# What does a nanobody need to hold Ribonuclease P protein component?

The target is Ribonuclease P protein component from Candidatus Uhrbacteria; the sequence shown may be one domain of it.

Target sequence: MLTRPQRLVREEDFTRVYRRGRQARGGWLTLRVGPGLRGQTRFGIVVPNAVVARAVNRNRIRRQLRALIAHEFSTFPNGFDCIFQVHASPPRTMAEIKAEFMQVREKLNRHS

Starting nanobody, numbered sequentially along the chain: EVQLVESGGGLVQAGGSLRLSCVASGIGASTDYMAWYRQPPGNERDWVATIWDDDTYYADSVKGRFTVSRDNAKNTLYLQMNSLEPEDTATYYCWDIFKQIWGQGTLVTVSS

A model of the two together, with the target as the first chain:
Amino acid sequence: MLTRPQRLVREEDFTRVYRRGRQARGGWLTLRVGPGLRGQTRFGIVVPNAVVARAVNRNRIRRQLRALIAHEFSTFPNGFDCIFQVHASPPRTMAEIKAEFMQVREKLNRHS
Amino acid sequence: EVQLVESGGGLVQAGGSLRLSCVASGIGASTDYMAWYRQPPGNERDWVATIWDDDTYYADSVKGRFTVSRDNAKNTLYLQMNSLEPEDTATYYCWDIFKQIWGQGTLVTVSS
């Protein structure tokens, strides 16, 4: 049975991950993983207006990232809070988006 | 490579205490970002506690009864379990968060 990741919705939870989380920064996407206070791993997606000005484009990248989260995080252990933050103009194709998504995930692992 | 080995499990009566150990060995081993999980018989693996650098976090079901600690000189993570209840019966695993490595587990049985 697949467990779907819950959404991170409270501002206090976002603040905790920003303050205490560990991050990996790619070209346009940053992943932060922090300790969670709940049994289920939760995630949030932040797409600032200053970075992606048009709502249709913000909604598209949110949808694409949410699909990747659902697919690639289904086996991630519970107990954590995660934030995906778009910090520069994202690419348009899912293939390019997935490449960066996977890169930032791998960067969180210590490589040496 | 990093390996995790849990120990300290056994049979204990309700109200009793146990201390579990998780020894991390190999190049790059550390106890800075680790968690304890447990898998009750016939159930999924549940989050128990996290050590995140200098901070600790606990599932609601174990708060006040369980304490995580570590000995960095020995690369060992501990779980002190007090006031044990039959529902604490499970195989307990340690997990290295960013290396994504599980230990083999240690069985704790709490009898009434």
């Amino acid at each position: 049975m697949l467990t779907r990741p819950q959404r991170l919705v409270r501002e206090e939870d976002f603040t905790r991950v920003y303050r205490r989380g560990r991050q990996a920064r790619g070209g346009w996407l940053t992943l932060r993983v922090g300790p969670g206070l709940r049994g289920q791993t939760r995630f949030g997606i932040v797409v600032p207006n200053a970075v992606v000005a048009r709502a249709v484009n913000r909604n598209r990248i949110r949808r694409q990232l949410r699909a990747l989260i659902a697919h690639e995080f289904s086996t991630f252990p519970n107990g954590f809070d995660c934030i995906f933050q778009v910090h520069a103009s994202p690419p348009r194709t899912m293939a390019e988006i997935k490449a960066e998504f996977m890169q930032v995930r791998e960067k969180l692992n210590r490589h040496s | 490579e990093v390996q995790l080995v849990e120990s300290g499990g056994g049979l204990v009566q309700a109200g009793g205490s146990l201390r579990l150990s998780c020894v991390a060995s190999g190049i790059g081993a550390s106890t800075d970002y680790m968690a304890w999980y447990r898998q009750p018989p016939g159930n999924e693996r549940d989050w128990v506690a996290t050590i995140w650098d200098d901070d600790t976090y606990y599932a609601d079901s174990v708060k006040g009864r369980f304490t995580v600690s570590r000995d960095n000189a020995k690369n060992t993570l501990y779980l002190q379990m007090n006031s044990l209840e039959p529902e604490d019966t499970a195989t307990y695993y340690c997990w290295d968060i960013f290396k994504q490595i599980w230990g083999q587990g240690t069985l704790v049985t709490v009898s009434s």

Every structure and every outcome below is computed by a structure prediction model; none is measured in the lab.

## Tyr57 to Leu

What happens if the binder's Tyr57, in CDR2, becomes leucine? In the starting design, which is the first reference, Tyr57 hydrogen-bonds to the target's Arg20 and packs against the target's Pro35 and Leu37.

The substitution is computed to be strongly unfavorable, so the reference keeps Tyr57. The model finds no reliable placement for the variant, leaving no new contacts to read. Leucine is greasy but has neither an aromatic ring nor a hydroxyl, and that loss probably matters here.

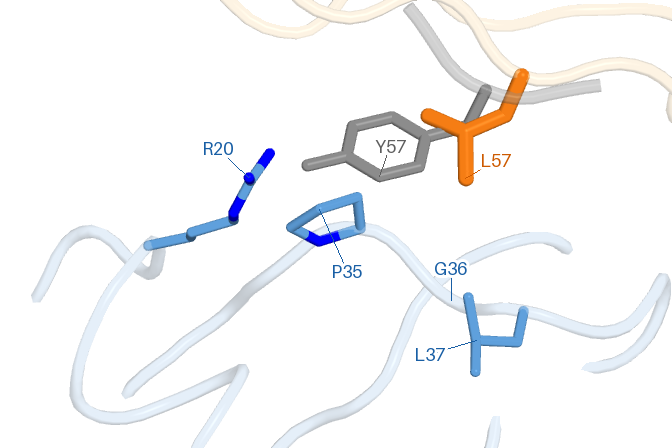
Close-up of Tyr57 to Leu, with the old side chain gray, the new one orange, and target residues Arg20, Pro35, Gly36 and Leu37 blue. The close-ups each come from a single predicted structure, whose polar contacts are dashed; the discussion ignores those that don't recur across predictions.

## Ile97 to Phe

Now move to CDR3. The binder's Ile97 rests on one target residue, Phe80. Would a phenylalanine do more, or less?

It is computed to be favorable, and Phe97 enters the reference. The new ring reaches the target's Pro35 and Gly79 as well as Phe80. The likely reason is size: a larger hydrophobic side chain covers more of this surface. The whole pose also shifts, with the binder's Asp55 now packing on the target's Arg20 and Tyr37 giving up its contacts with Pro77 and Asn78, so the ring may not account for everything.

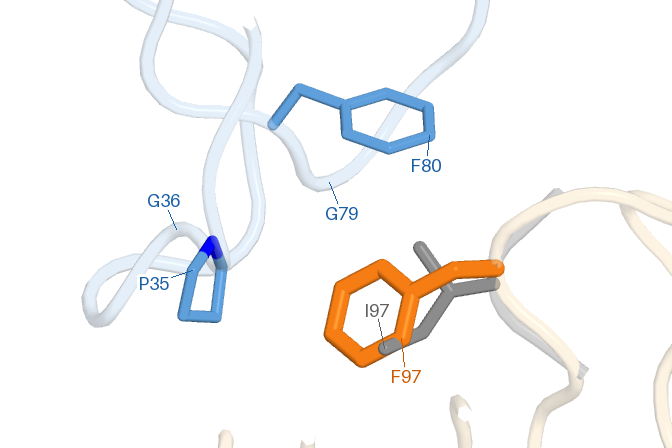
Close-up of Ile97 to Phe, the old binder laid onto the new pose, with target residues Pro35, Gly36, Gly79 and Phe80.

## Gln100 to Lys

What does a positive charge do at position 100, also in CDR3? In the reference, the binder's Gln100 packs on the target's Pro77 and Asn78 and hydrogen-bonds to the backbone of Asn78.

The trial is computed to be unfavorable, and Gln100 stays. Lys100 still packs on Pro77 and gains a hydrogen bond to the target's Asn109, but both contacts with Asn78 disappear. The new bond apparently does not make up for them.

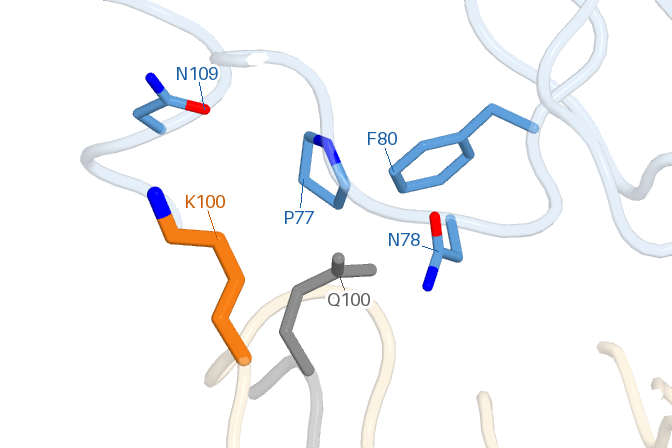
Close-up of Gln100 to Lys, with target residues Pro77, Asn78, Phe80 and Asn109.

## Phe97 to His

Return to position 97, where Phe97 now packs on the target's Pro35, Gly79 and Phe80. Histidine is also aromatic. Is a ring enough?

The substitution is computed to be strongly unfavorable, and Phe97 remains. The variant has no dependable pose, so its contacts cannot be compared. Histidine is smaller and more polar than phenylalanine, which probably suits this greasy patch poorly.

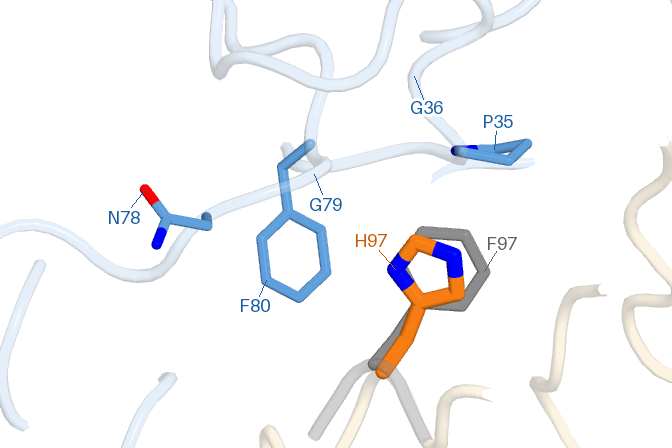
Close-up of Phe97 to His, the variant laid onto the reference pose, with target residues Pro35, Gly36, Asn78, Gly79 and Phe80.

## Tyr57 to Asn

Could position 57 accept a small polar side chain? In the current reference, the binder's Tyr57 packs on the target's Arg16, Pro35 and Leu37.

Asparagine is computed to be strongly unfavorable, so Tyr57 is kept. Again the model cannot place the binder with confidence. Asparagine can form hydrogen bonds, but it lacks the broad ring that covers those three residues, a plausible cause of the loss.

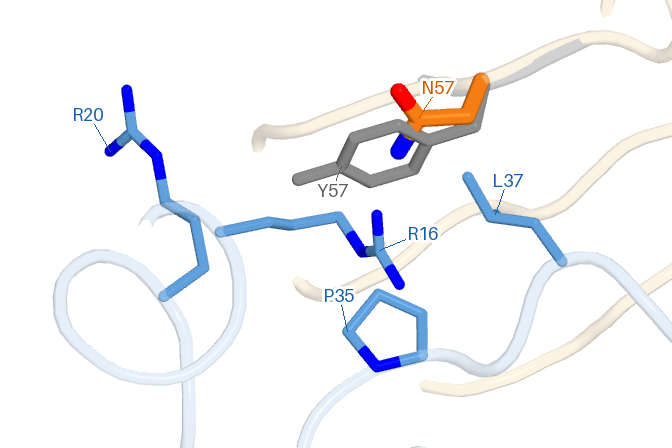
Close-up of Tyr57 to Asn, the variant laid onto the reference pose, with target residues Arg16, Arg20, Pro35 and Leu37.

## Thr50 to Tyr

If aromatic rings are useful in CDR2, why not add one? The binder's Thr50 is small and makes only slight contact with the target's Pro35 and Gly36.

Tyrosine here is computed to be strongly unfavorable, and Thr50 stays in the reference. No trustworthy pose emerges. Tyrosine is much bulkier than threonine, and the likeliest reading is that this spot has little space for it.

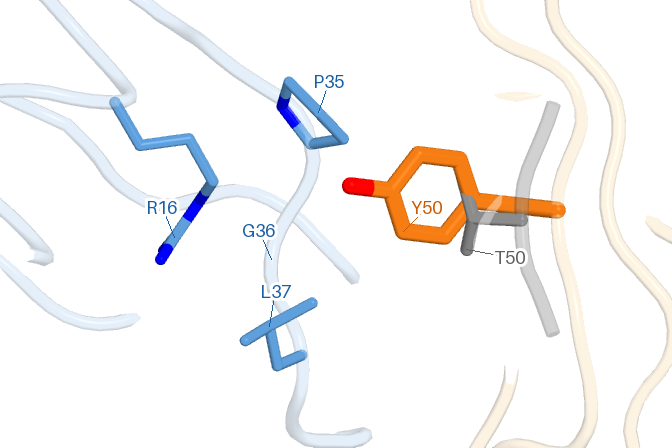
Close-up of Thr50 to Tyr, with target residues Arg16, Pro35, Gly36 and Leu37.

## Trp52 to Ser

How much rests on the binder's Trp52, in CDR2? Its side chain hydrogen-bonds to the backbone of the target's Arg20 and packs on Val33, Gly34, Pro35 and Phe80. Serine keeps some polarity and removes nearly all the bulk.

This trial is computed to be strongly unfavorable, so Trp52 is retained. The interface is no longer predicted with any confidence. Serine is too small to cover what tryptophan covers, which probably explains the result.

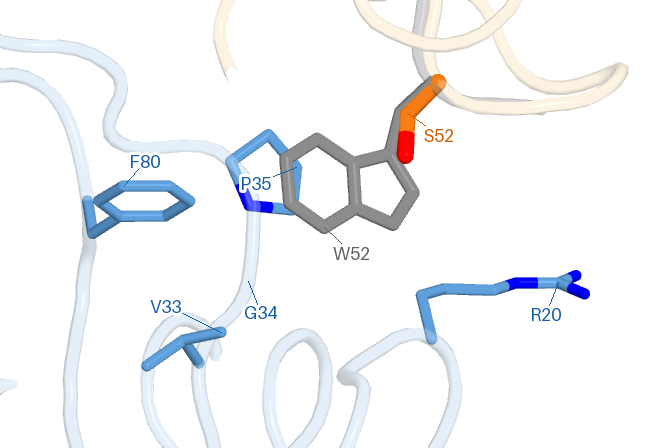
Close-up of Trp52 to Ser, the variant laid onto the reference pose, with target residues Arg20, Val33, Gly34, Pro35 and Phe80.

## Tyr57 to Met

Methionine is long, flexible and greasy. Can it stand in for the binder's Tyr57 against the target's Arg16, Pro35 and Leu37?

It is computed to be unfavorable, though less severely than leucine or asparagine, and the reference is unchanged. Met57 holds on to Pro35 alone. Elsewhere, the binder's Tyr37 gains a hydrogen bond to the backbone of Arg38, while Tyr33 loses Arg22 and Phe98 loses Val33. Methionine's length may save part of the contact, but without a ring it seems to cover less.

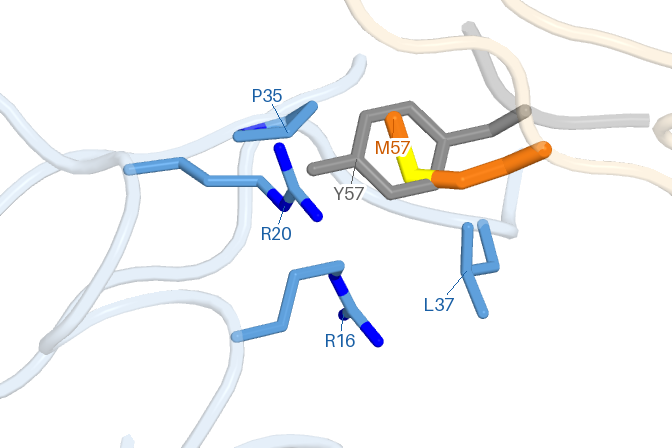
Close-up of Tyr57 to Met, with target residues Arg16, Arg20, Pro35 and Leu37.

## Trp52 to Thr

Threonine is a little larger than serine and carries a methyl group. Does that help at position 52, where Trp52 touches the target's Val33, Gly34, Pro35 and Phe80 and bonds to the backbone of Arg20?

The answer is computed to be strongly unfavorable, and Trp52 stays. Here too the model offers no pose worth reading. Threonine is still far smaller than tryptophan, so the same shortage of surface is the probable cause.

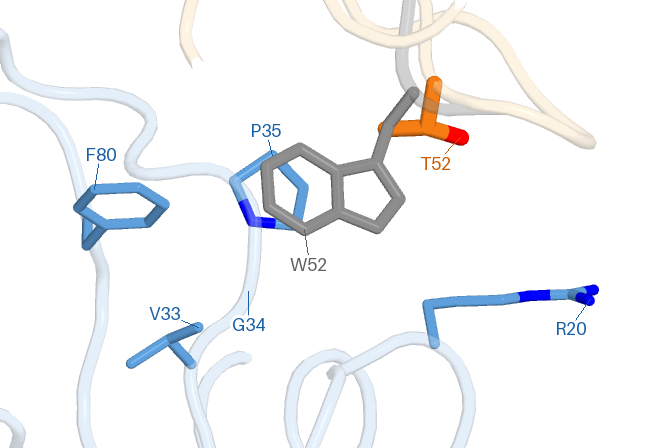
Close-up of Trp52 to Thr, the variant laid onto the reference pose, with target residues Arg20, Val33, Gly34, Pro35 and Phe80.

## Phe97 to Thr

What if the same residue, threonine, goes to position 97 in place of the phenylalanine that packs on the target's Pro35, Gly79 and Phe80?

It is computed to be unfavorable, and Phe97 is kept. Thr97 still meets Gly79 and Phe80 but loses Pro35. The binder's Tyr37 gains a hydrogen bond to the backbone of Gly39, and Trp47 packs on Gly39 too. These gains do not rescue the design, perhaps because threonine offers less hydrophobic surface.

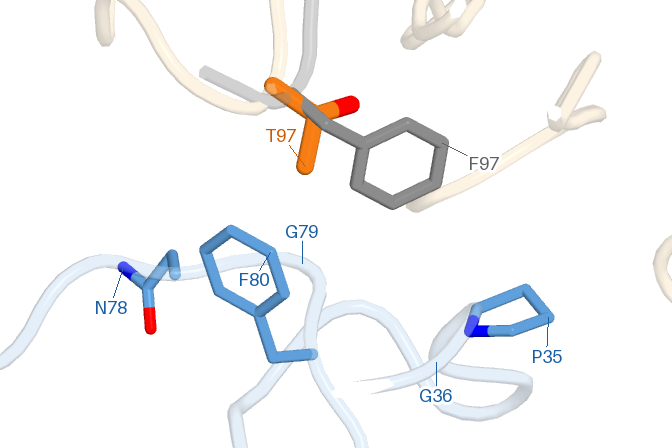
Close-up of Phe97 to Thr, with target residues Pro35, Gly36, Asn78, Gly79 and Phe80.

## Trp52 to Gln

Glutamine is longer than serine or threonine and can form hydrogen bonds. Could it replace the binder's Trp52, which both bonds to the backbone of the target's Arg20 and packs on Val33, Gly34, Pro35 and Phe80?

It is computed to be strongly unfavorable, so the reference stands. The predicted complex loses its definition. A polar chain, even a longer one, probably makes a poor substitute for a large aromatic surface.

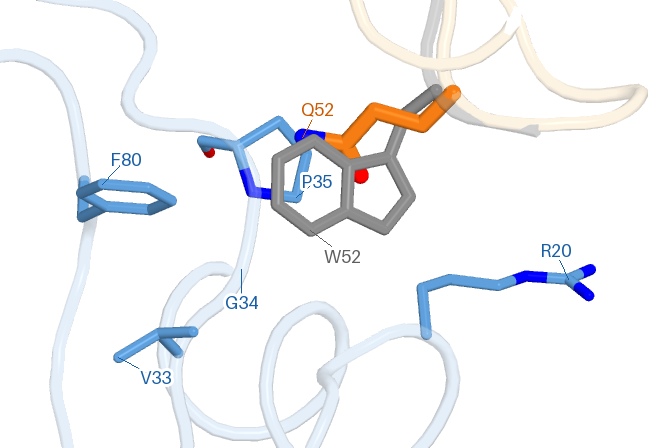
Close-up of Trp52 to Gln, the variant laid onto the reference pose, with target residues Arg20, Val33, Gly34, Pro35 and Phe80.

## Asp55 to Ser

The binder's Asp55, in CDR2, forms a salt bridge with the target's Arg20 and packs on it. What is lost if the charge goes?

The substitution is computed to be neutral, and the reference keeps Asp55. Ser55 makes a hydrogen bond to Arg20 instead, while Phe97 loses its contact with Pro35. The uncharged bond may be compensation enough for the missing salt bridge.

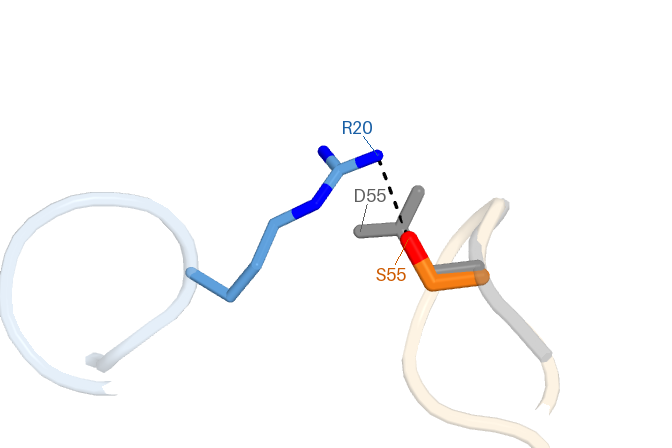
Close-up of Asp55 to Ser, with target residue Arg20.

## Phe97 to Ser

Serine is smaller than threonine and just as polar in kind. How does it fare in place of Phe97, against the target's Pro35, Gly79 and Phe80?

It is computed to be strongly unfavorable, and Phe97 remains. No firm pose is predicted. Serine brings very little hydrophobic surface to this patch, the likely source of the trouble.

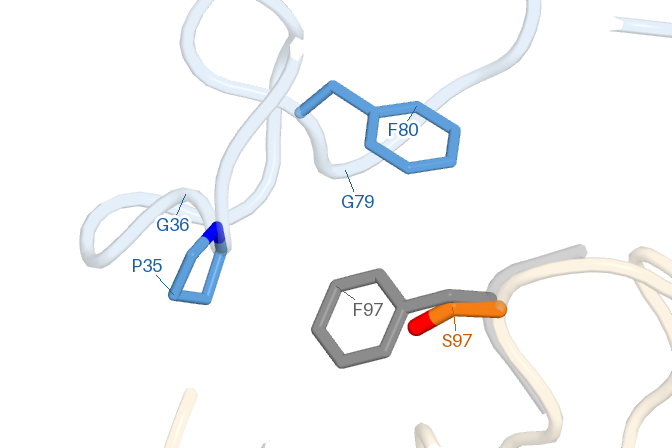
Close-up of Phe97 to Ser, the variant laid onto the reference pose, with target residues Pro35, Gly36, Gly79 and Phe80.

## Phe97 to Ala

Perhaps polarity is the problem at position 97. Alanine tests that: it is nonpolar, but small. Can it replace Phe97 on the target's Pro35, Gly79 and Phe80?

It is computed to be strongly unfavorable, so Phe97 is carried on. Ala97 touches only Phe80, and the pose shifts. The binder's Tyr33 gains a hydrogen bond to Arg22, but Tyr37 loses Gly39, Phe98 loses Phe80 and Gln100 loses Pro77. Being nonpolar is apparently not sufficient without size.

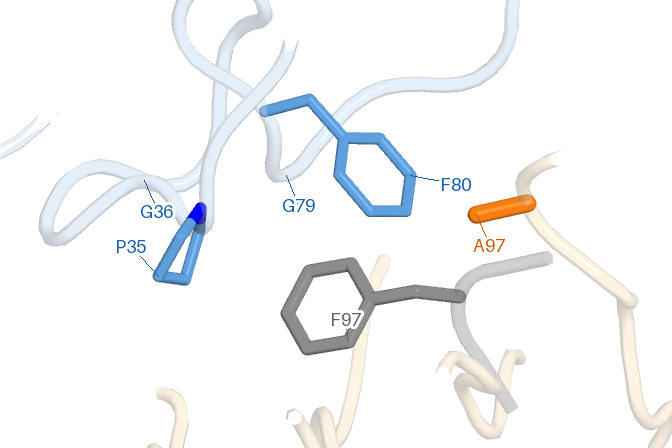
Close-up of Phe97 to Ala, with target residues Pro35, Gly36, Gly79 and Phe80.

## Trp52 to Ile

The same question applies to position 52. Isoleucine is hydrophobic and fairly bulky; does it do the work of Trp52 at the target's Val33, Gly34, Pro35, Phe80 and the backbone of Arg20?

It is computed to be strongly unfavorable, and Trp52 stays. The model again commits to no pose. Isoleucine is smaller than tryptophan and its side chain cannot hydrogen-bond; either lack could contribute.

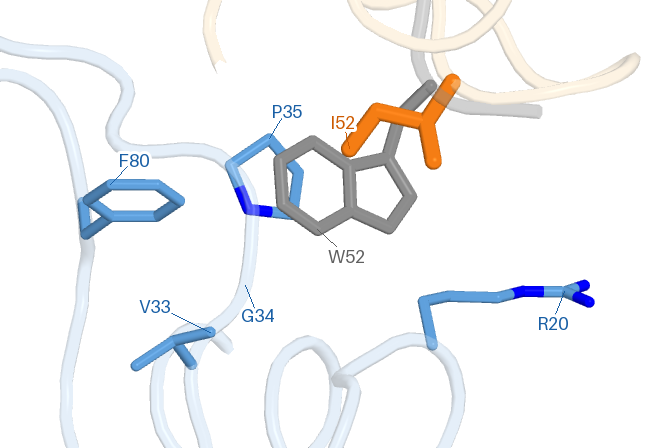
Close-up of Trp52 to Ile, the variant laid onto the reference pose, with target residues Arg20, Val33, Gly34, Pro35 and Phe80.

## Asp55 to Glu

Position 55 tolerates losing its charge. What if the charge stays and the side chain grows longer? The binder's Asp55 still packs on and forms a salt bridge with the target's Arg20.

Glutamate is computed to be favorable and joins Phe97 in the reference. Glu55 keeps both interactions with Arg20, so its own listed contacts do not explain the gain. The pose shifts: Tyr37 regains Pro77 and a hydrogen bond to the backbone of Asn78, and Trp47 packs on Arg38, while Tyr37 loses Gly39, Tyr57 loses Arg16 and Phe97 loses Pro35. The extra length may permit this rearrangement.

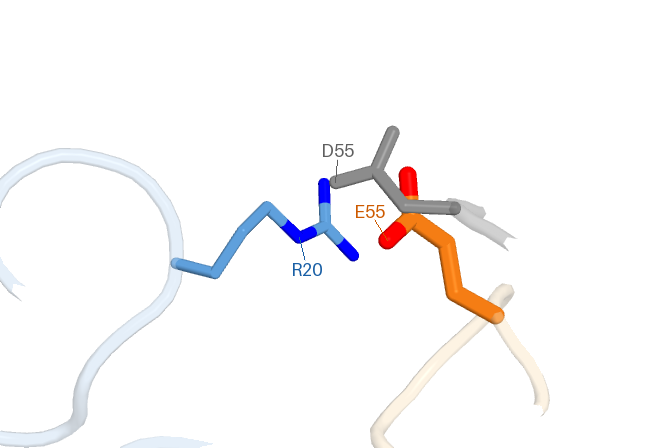
Close-up of Asp55 to Glu, with target residue Arg20.

## Phe98 to Ala

Next to Phe97 sits another CDR3 phenylalanine, Phe98, which packs on the target's Arg22 and His111. Does this ring matter as much as its neighbor?

Removing it is computed to be neutral, and the reference keeps Phe98. Ala98 has only marginal contact with Leu108, Asn109 and His111. The ring therefore seems to contribute little here.

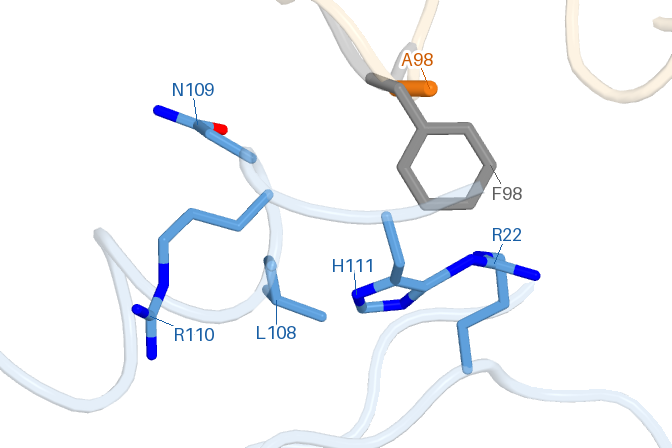
Close-up of Phe98 to Ala, with target residues Arg22, Leu108, Asn109, Arg110 and His111.

## Phe98 to Asp

If that ring is dispensable, could a negative charge use the position better, with the target's Arg22 and Arg110 nearby?

Aspartate is computed to be favorable and becomes part of the reference. Asp98 forms a salt bridge with Arg22, packs on Arg110 and shares a backbone-to-backbone hydrogen bond with it. Opposite charges attract, which probably underlies the gain.

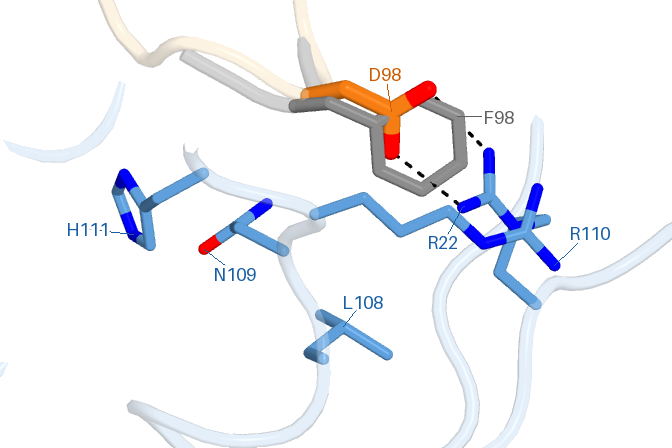
Close-up of Phe98 to Asp, with target residues Arg22, Leu108, Asn109, Arg110 and His111.

## The best design

The best design overall carries Phe97, Glu55 and Asp98 together. Relative to the starting nanobody, it is computed to be strongly favorable.

Final nanobody: EVQLVESGGGLVQAGGSLRLSCVASGIGASTDYMAWYRQPPGNERDWVATIWDDETYYADSVKGRFTVSRDNAKNTLYLQMNSLEPEDTATYYCWDFDKQIWGQGTLVTVSS

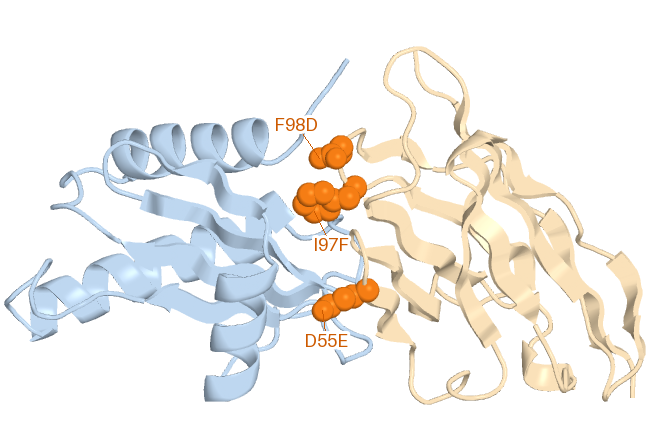
The whole final complex, with the target pale blue, the binder pale orange, and side chains that differ from the start shown as orange spheres.

## What does this target want from a binder?

The predictions favor large aromatic residues at three binder positions. Trp52 covers the target's Arg22, Gly34, Pro35 and Phe80 in the final model, and none of its four replacements is tolerated. Tyr57 lies on Pro35 and Leu37; methionine costs less than leucine or asparagine, but still costs. Phe97 packs on Arg22, Val33, Phe80 and Leu108, and small or polar replacements all do worse.

They also favor acidic residues facing the target's arginines. Glu55 pairs with Arg19 and Arg20, and Asp98 with Arg22. Charge is not the whole story at position 55, since serine matches aspartate there, and the gain from glutamate comes with a shifted pose.

What is best avoided? The predictions speak against bulk at position 50, at least as tyrosine, and against lysine at position 100, where Gln100 hydrogen-bonds to Arg105 in the final model. Tyr37, Trp47, Asp54, Trp95 and Trp102 also contact the target, but no trial changes them, so their importance remains untested. Whether any of these designs truly binds is unknown.